The binder covers a mostly helical surface of a DUF1440 domain-containing protein from Actinomycetes. The patch is largely polar: aspartates and glutamates lie among asparagines, glutamines and a few basic and nonpolar residues, with loops completing the site.

Target sequence: MARPLSGAVAGILAGMAGATALNAVTYADQAIRARPAGDTPGQTVNALADTAGVSVPGGAEERQNRLEGLGPLSGLAVGIGVGALSGLLRGFSVKVPKVVAATVVGLGAMAISDTAMTLLKISDPRTWTVRSVVADAVPHLAYGAVTVATLHRLLDPQTPHVR

The starting design is an 88-residue minibinder that meets this surface mainly through its first and third helices.

Starting binder sequence: MNEFQVRARLYISELWKHIKPLKRLLRNGDPNDPEVKKEAKKYLKKGKKYYKKLKKIVSKNAKKLLPQQLQDSKELMEIYKELEKKFR

A model of the two together, with the target as the first chain:
């Protein structure tokens, strides 16, 4: 039986762990393959601000520097949010193996991000290669695996965190 | 959002990506050192493409840009030209 953490609180914590795993895989891949850092999250934030009619403060340089910070910050917010939602909806995973749940959560988060970038005209799916899709999917599967594993650990009735 | 706003957002970001390392080279190196100039010329060459694309939008379609996009375009274009002069 789950112990005093609510589903939403457990989901937030699990999403934080998952987001950490996503970032670790992404940075490790960047280090191993010596590839340039991506700026897609910052471009997404900029496009959302433009669409909402809100300006990120500052002159040209300050705005670009702020977007470089806001991009990753928005990624953390999405990861925590997906985690929180997963915690609230944990009943759906009762009939589903952990591997399937991890895959759905991870690829679901990826689909949210890719759909947003497509709708904001930051990315064009017609130009995506198999390699690029796989490179994006691997960190998100790590996100899903760690989020689901952490969520189940926190909500598992047999979890020995009781003293 | 119109197509010029979408393109300007991209070109601003891409020009900045080349301006940023040029400013770092000035901060950390001697702009008269041949090796520093060689590295700077790589960023200037790639940045020139986006400078030209942004200049065309600003000259022909300025009214179609968001106010902050127009201002950012002009500021980054000016910074690019100053960096170009410093590295020859």
């Amino acid at each position: 039986m789950a112990r005093p953490l609510s589903g939403a609180v457990a989901g937030i914590l699990a999403g934080m762990a998952g987001a950490t795993a996503l970032n670790a895989v992404t940075y490790a891949d960047q280090a191993i393959r010596a590839r340039p850092a991506g700026d897609t999250p910052g471009q997404t934030v900029n496009a959302l601000a433009d669409t909402a009619g809100v300006s990120v403060p500052g002159g040209a340089e300050e705005r670009q520097n702020r977007l470089e910070g806001l991009g990753p910050l928005s990624g953390l917010a999405v990861g925590i949010g997906v985690g929180a939602l997963s915690g609230l909806l944990r009943g759906f995973s009762v009939k589903v193996p952990k591997v399937v749940a991890a895959t759905v959560v991870g690829l679901g988060a990826m689909a949210i991000s890719d759909t947003a970038m497509t709708l904001l005209k930051i990315s064009d799916p017609r130009t995506w290669t198999v390699r690029s899709v796989v490179a994006d999917a691997v960190p998100h599967l790590a996100y899903g695996a760690v989020t689901v594993a952490t969520l189940h650990r926190l909500l598992d009735p047999q979890t020995p965190h009781v003293r | 959002m119109n197509e010029f706003q979408v393109r300007a957002r991209l070109y601003i970001s891409e020009l900045w990506k080349h301006i940023k390392p040029l400013k770092r080279l000035l901060r950390n190196g001697d702009p008269n050192d041949p090796e520093v100039k060689k590295e700077a010329k790589k960023y200037l060459k790639k940045g020139k493409k986006y400078y030209k694309k942004l200049k065309k939008i600003v000259s022909k379609n300025a009214k179609k840009l968001l106010p902050q996009q127009l201002q950012d375009s002009k500021e980054l274009m000016e910074i690019y030209k100053e960096l170009e002069k410093k590295f020859r």

The structures and effects on binding described here all come from a prediction model, so they are plausible estimates rather than measurements. Each variant is made from, and compared with, the best design so far, called the parent sequence.

The first variant is R9K+Q68S. On binder helix 1, R9 forms a salt bridge with target D50, rests against N46 and A47, and hydrogen-bonds to the L120 backbone. On helix 3, Q68 hydrogen-bonds to the same D50 and leans on target R63. The pair is computed to be strongly unfavorable, and the binder can no longer be placed reliably. Shortening two partners of D50 at once may be responsible, though their effects cannot be separated.

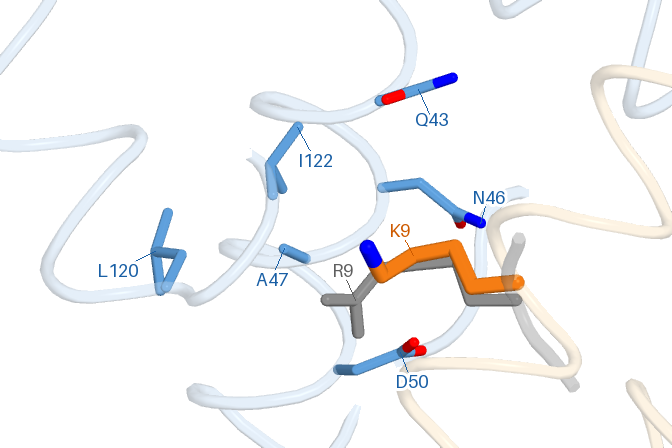
R9K near target N46, A47, D50 and L120, with the old side chain gray, the new one orange and target residues blue. Here and below, any dashes link polar atoms that lie close in one sampled model; some don't hold up in repeat predictions, and the text doesn't count them.

Q69F alters a helix 3 glutamine that only grazes target D50. This mutation is computed to be highly unfavorable, leaving no dependable model of the complex. A large aromatic ring may fit poorly beside the carboxylate, but so slight an original contact does not explain the result.

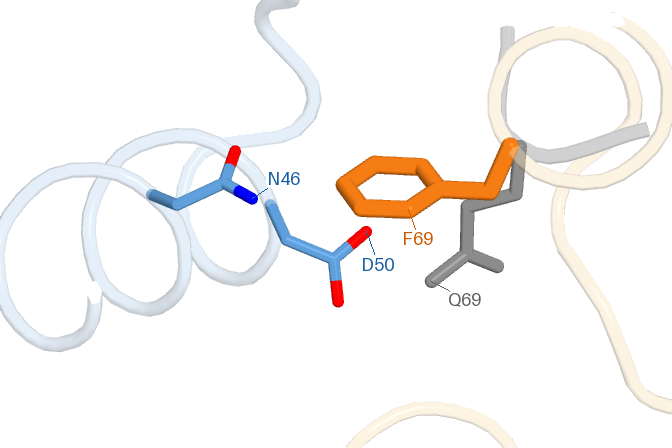
Q69F beside target N46 and D50.

Q68Y puts tyrosine in place of the glutamine that bonds to target D50 and lies against R63. The change is computed to be favorable and enters the parent sequence. Y68 hydrogen-bonds to both N46 and D50 of the target while packing against D50, S55 and R63. Tyrosine probably suits this spot because its ring offers a broad, rigid surface and its hydroxyl can both donate and accept hydrogen bonds.

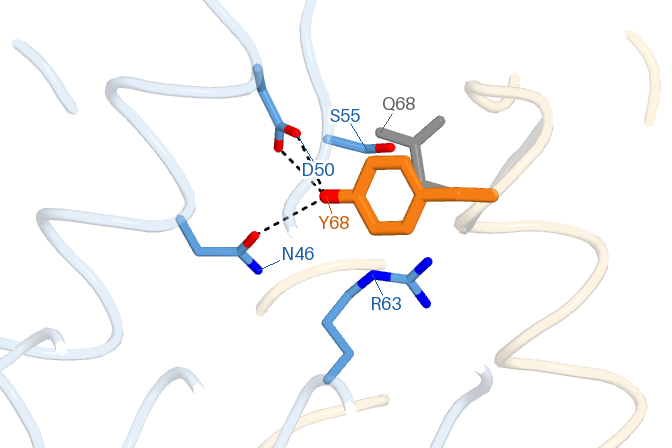
Q68Y among target N46, D50, S55 and R63.

Y68F+L76I removes that hydroxyl and reshapes a helix 3 leucine that sits against target A60. Together they are computed to be very unfavorable. F68 still touches target S55 and R63 but has no bonds to N46 or D50, and I76 makes no lasting contact. Binder W16 loses its bond to target E68, and binder I79 leaves E61, although W16 gains contact with A60 and binder K20 bonds to N65. The missing hydroxyl is a plausible cause, but so is the branching of isoleucine close to the helix backbone.

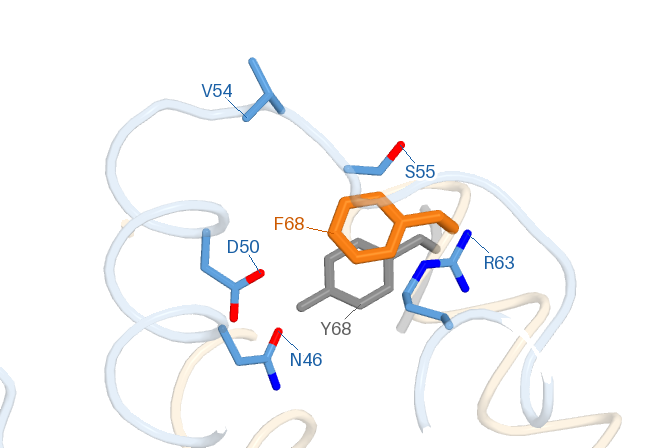
Y68F with target N46, D50, S55 and R63.

S13G+L15F changes two residues of helix 1: S13 hydrogen-bonds to target D39, whereas L15 has no regular partner on the target. The variant is computed to be neutral and is not kept. Neither new residue holds a contact with the target, which suggests that the serine's bond is dispensable, unless F15 somehow offsets its loss.

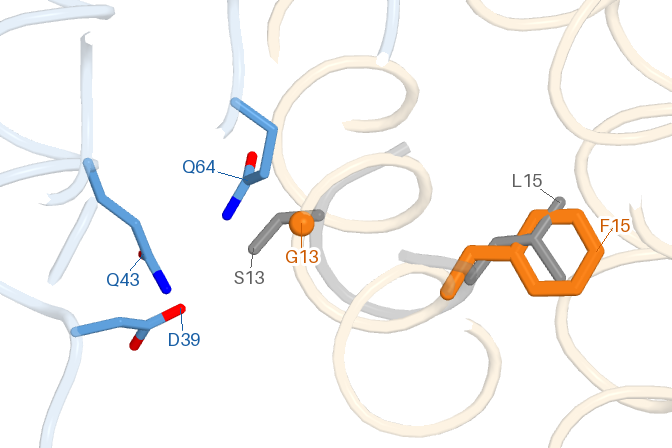
S13G+L15F, shown with target D39, Q43 and Q64.

In L76R, the leucine resting on target A60 gives way to a long, positively charged side chain. The effect is computed to be strongly unfavorable. R76 stays on A60 and adds hydrogen bonds to its backbone and to target Q64. Elsewhere, however, binder W16 loses its bond to target E68, and binder K23 and I79 stop packing against E61. Accommodating arginine appears to disturb its neighbors, so new hydrogen bonds must be weighed against changes across the whole interface.

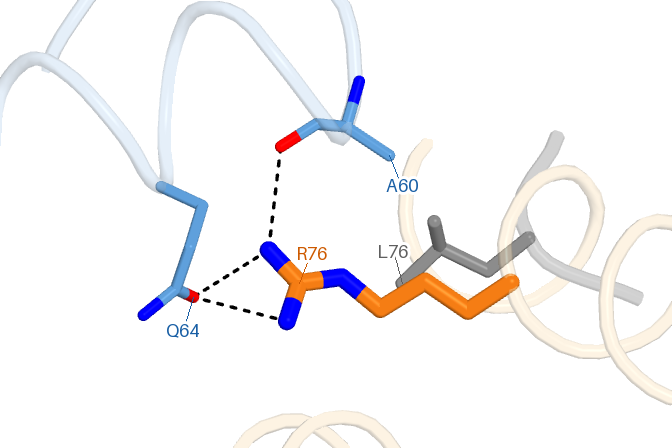
L76R next to target A60 and Q64.

M1S+R24A shortens the binder's N-terminal methionine, which lies against target D50, and a helix 1 arginine with no consistent target contact. This combination is computed to be favorable, and both mutations join Q68Y in the parent sequence. S1 only brushes D50, and A24 still does not engage the target. The contacts do not account for the gain, and neither mutation can be credited alone.

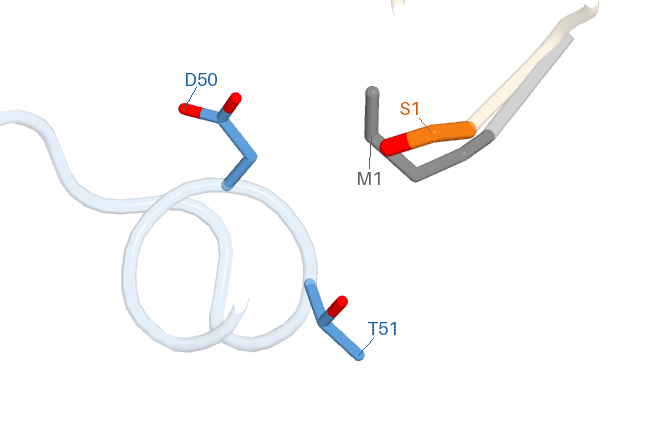
M1S near target D50 and T51.

L10Y+K23H also involves helix 1, where L10 skims target Q43 and K23 lies along target E61 in a salt bridge. The result is computed to be neutral, so the parent sequence stands. Y10 remains marginal to Q43, while H23 hydrogen-bonds to E61. One polar interaction may be standing in for another.

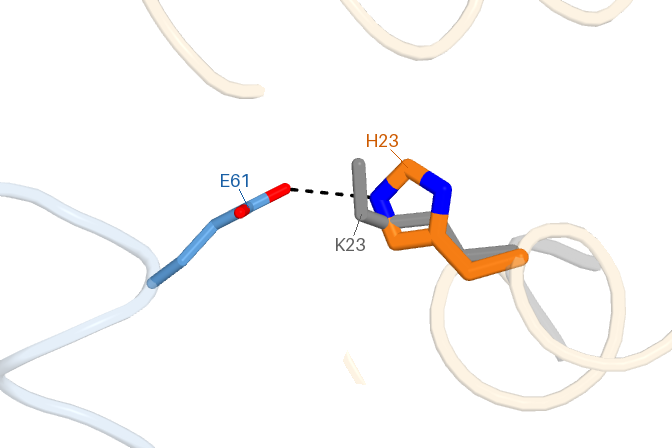
K23H and target E61.

W16S replaces a large helix 1 side chain that packs against target E61 and Q64 and hydrogen-bonds to E68. It is computed to make little difference and is not carried forward. S16 retains only the Q64 contact, and binder E75 now lies near the like-charged target E61. The tryptophan seems to contribute less than its size suggests, perhaps because covering polar residues costs them contact with water.

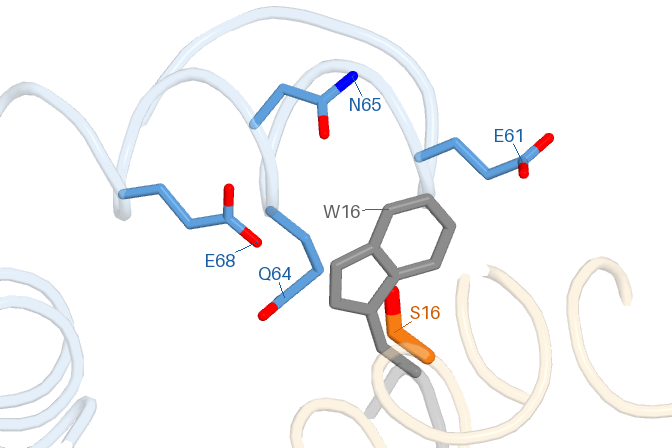
W16S facing target E61, Q64, N65 and E68.

Y68L exchanges the tyrosine that bonds to target N46 and D50, and lies against D50, S55 and R63, for an aliphatic residue. The exchange is computed to be unfavorable. Like phenylalanine, leucine keeps the packing on S55 and R63 but forms neither hydrogen bond. With no second mutation involved, this is cleaner evidence that nonpolar contact alone probably cannot replace tyrosine here.

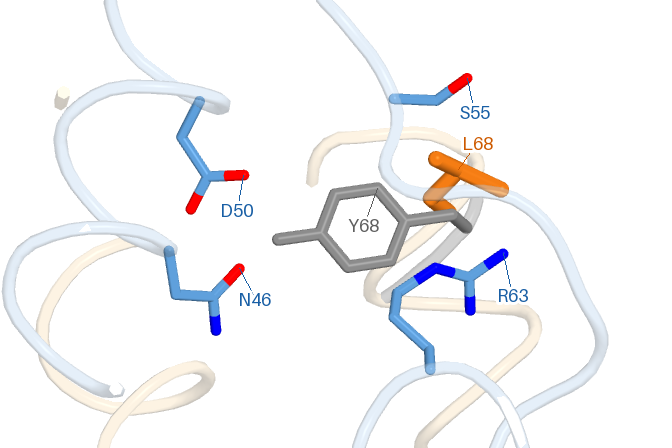
Y68L among target N46, D50, S55 and R63.

E75K reverses the charge of a helix 3 residue that touches target A60 and hydrogen-bonds to its backbone. The reversal is computed to be neutral, and the parent sequence keeps E75. K75 loses the bond but remains against A60, implying that neither the bond nor the sign of the charge matters much here.

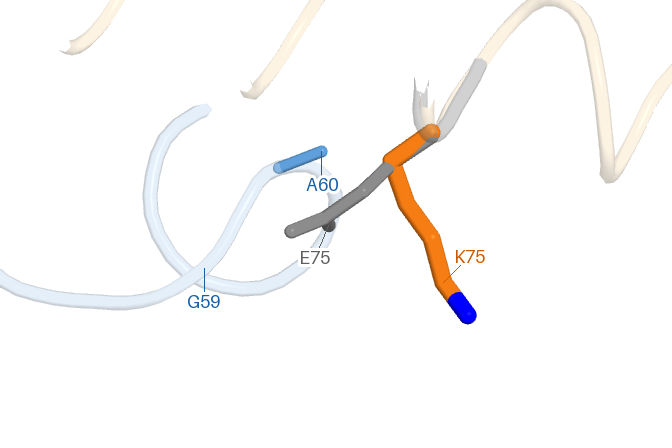
E75K beside target G59 and A60.

Farther along helix 3, I79M changes a residue that by now makes only glancing contact with target E61. Predicted binding is essentially unchanged, and the mutation is left behind. M79 is just as peripheral, which probably explains why either nonpolar side chain serves.

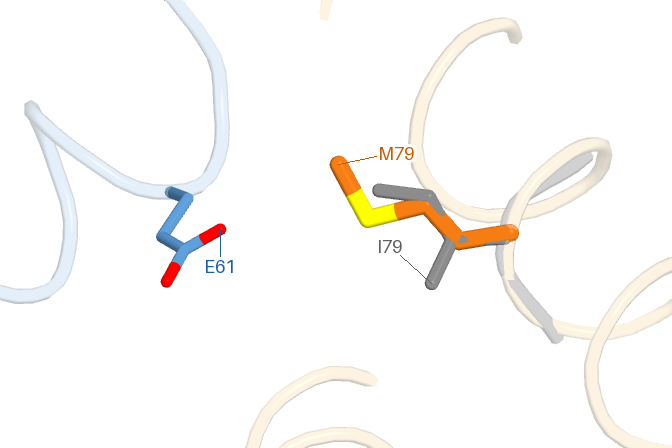
I79M near target E61.

L76W places tryptophan where the binder's leucine meets target A60. This variant is computed to be neutral and is not adopted. W76 spreads across target A60, E61 and Q64 with no net benefit. Since such a large residue is tolerated, the trouble with arginine more likely lay in its charge or bonding geometry than in its bulk.

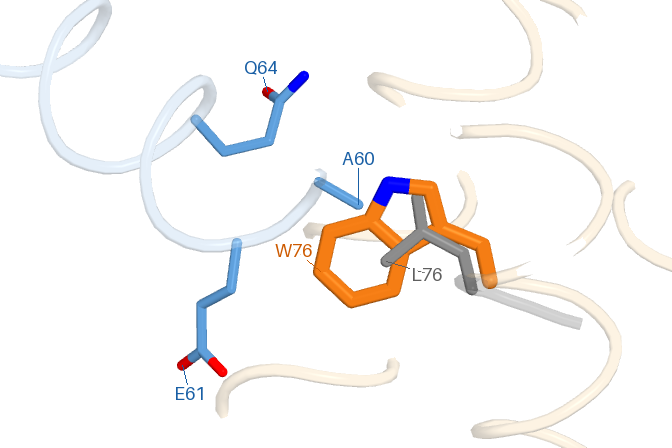
L76W with target A60, E61 and Q64.

D72Q neutralizes and lengthens a helix 3 aspartate that rests on target A60 and forms a salt bridge with R63. The mutation is computed to be highly unfavorable. Q72 touches both target residues but cannot make the ion pair. Although the surface is acidic overall, this spot appears to need a short, negatively charged side chain opposite R63.

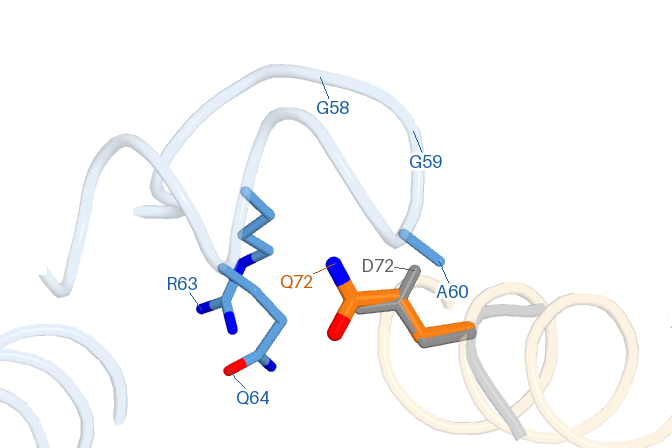
D72Q near target G59, A60, R63 and Q64.

R9E reverses the charge of the helix 1 arginine that pairs with target D50 and lies across N46 and A47. Its effect is computed to be strongly unfavorable. E9 touches and hydrogen-bonds to N46, but the salt bridge is gone, and binder Y68 loses both its bond to N46 and its packing on D50. The new carboxylate probably repels D50 and may compete with the tyrosine for N46.

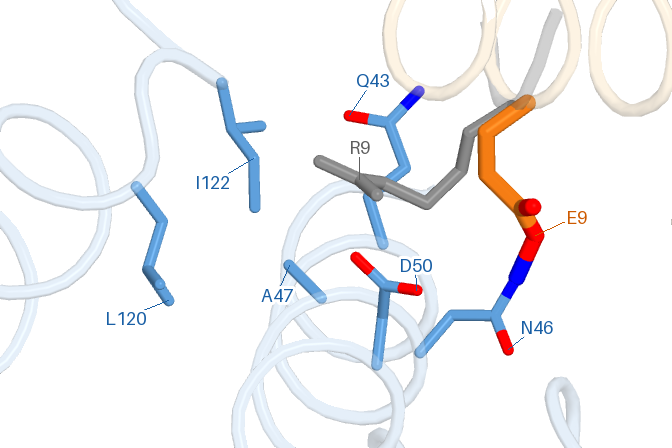
R9E with target Q43, N46, A47 and D50.

R9Q puts an uncharged amide at the same position, where the parent sequence still has arginine against target N46, A47 and D50. It is computed to be unfavorable, though less so than glutamate. Q9 makes only faint contact with target Q43, N46 and Q64. The pattern suggests one cost for losing arginine's salt bridge and packing, and a further cost for introducing a negative charge.

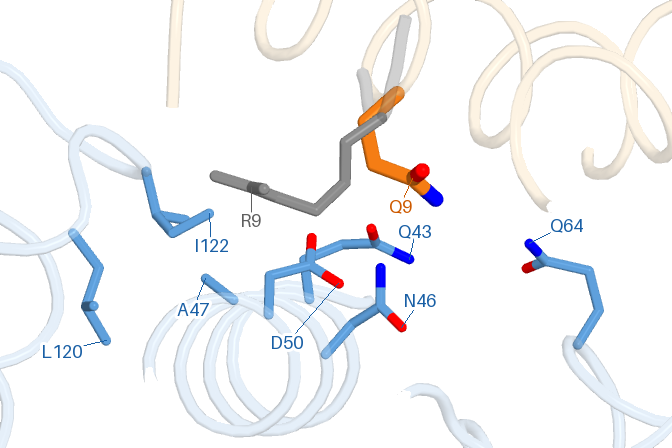
R9Q with target Q43, N46, D50 and Q64.

The best design overall is M1S+R24A+Q68Y. It is computed to be far more favorable than the starting design, and its interface is predicted with confidence.

Final binder sequence: SNEFQVRARLYISELWKHIKPLKALLRNGDPNDPEVKKEAKKYLKKGKKYYKKLKKIVSKNAKKLLPYQLQDSKELMEIYKELEKKFR

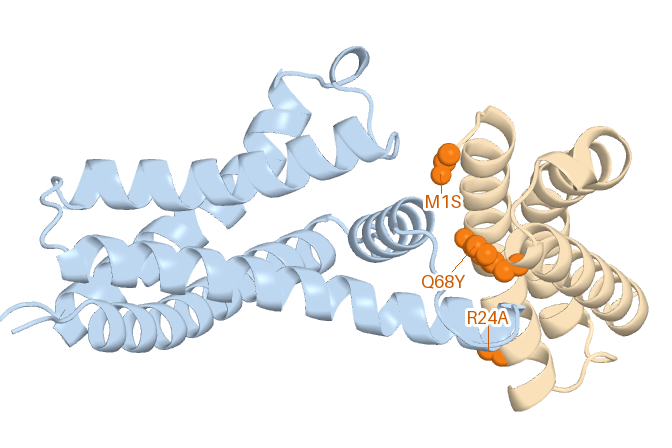
The final complex, with the target pale blue, the binder pale orange and the side chains of M1S+R24A+Q68Y as orange spheres.

Against this target, the predictions favor a binder that engages N46, D50 and R63 through three of its own positions. Position 9 calls for a long, positive side chain, with arginine the best supported. Position 68 prefers tyrosine, which combines packing with hydrogen bonds to target N46 and D50, and position 72 prefers aspartate opposite target R63. Serine at binder position 1 and alanine at 24 are favored as a pair, for unclear reasons. Binder K17, K20 and K23 complement target D39, E68 and E61, although the first two are untested and histidine appears acceptable at 23.

Binder positions 13, 16, 75 and 79 tolerate the changes tried, and position 76 accepts leucine or tryptophan against target A60. The predictions argue against removing or reversing the charge at 9, neutralizing 72, making 68 purely nonpolar, or placing phenylalanine at 69 or arginine at 76.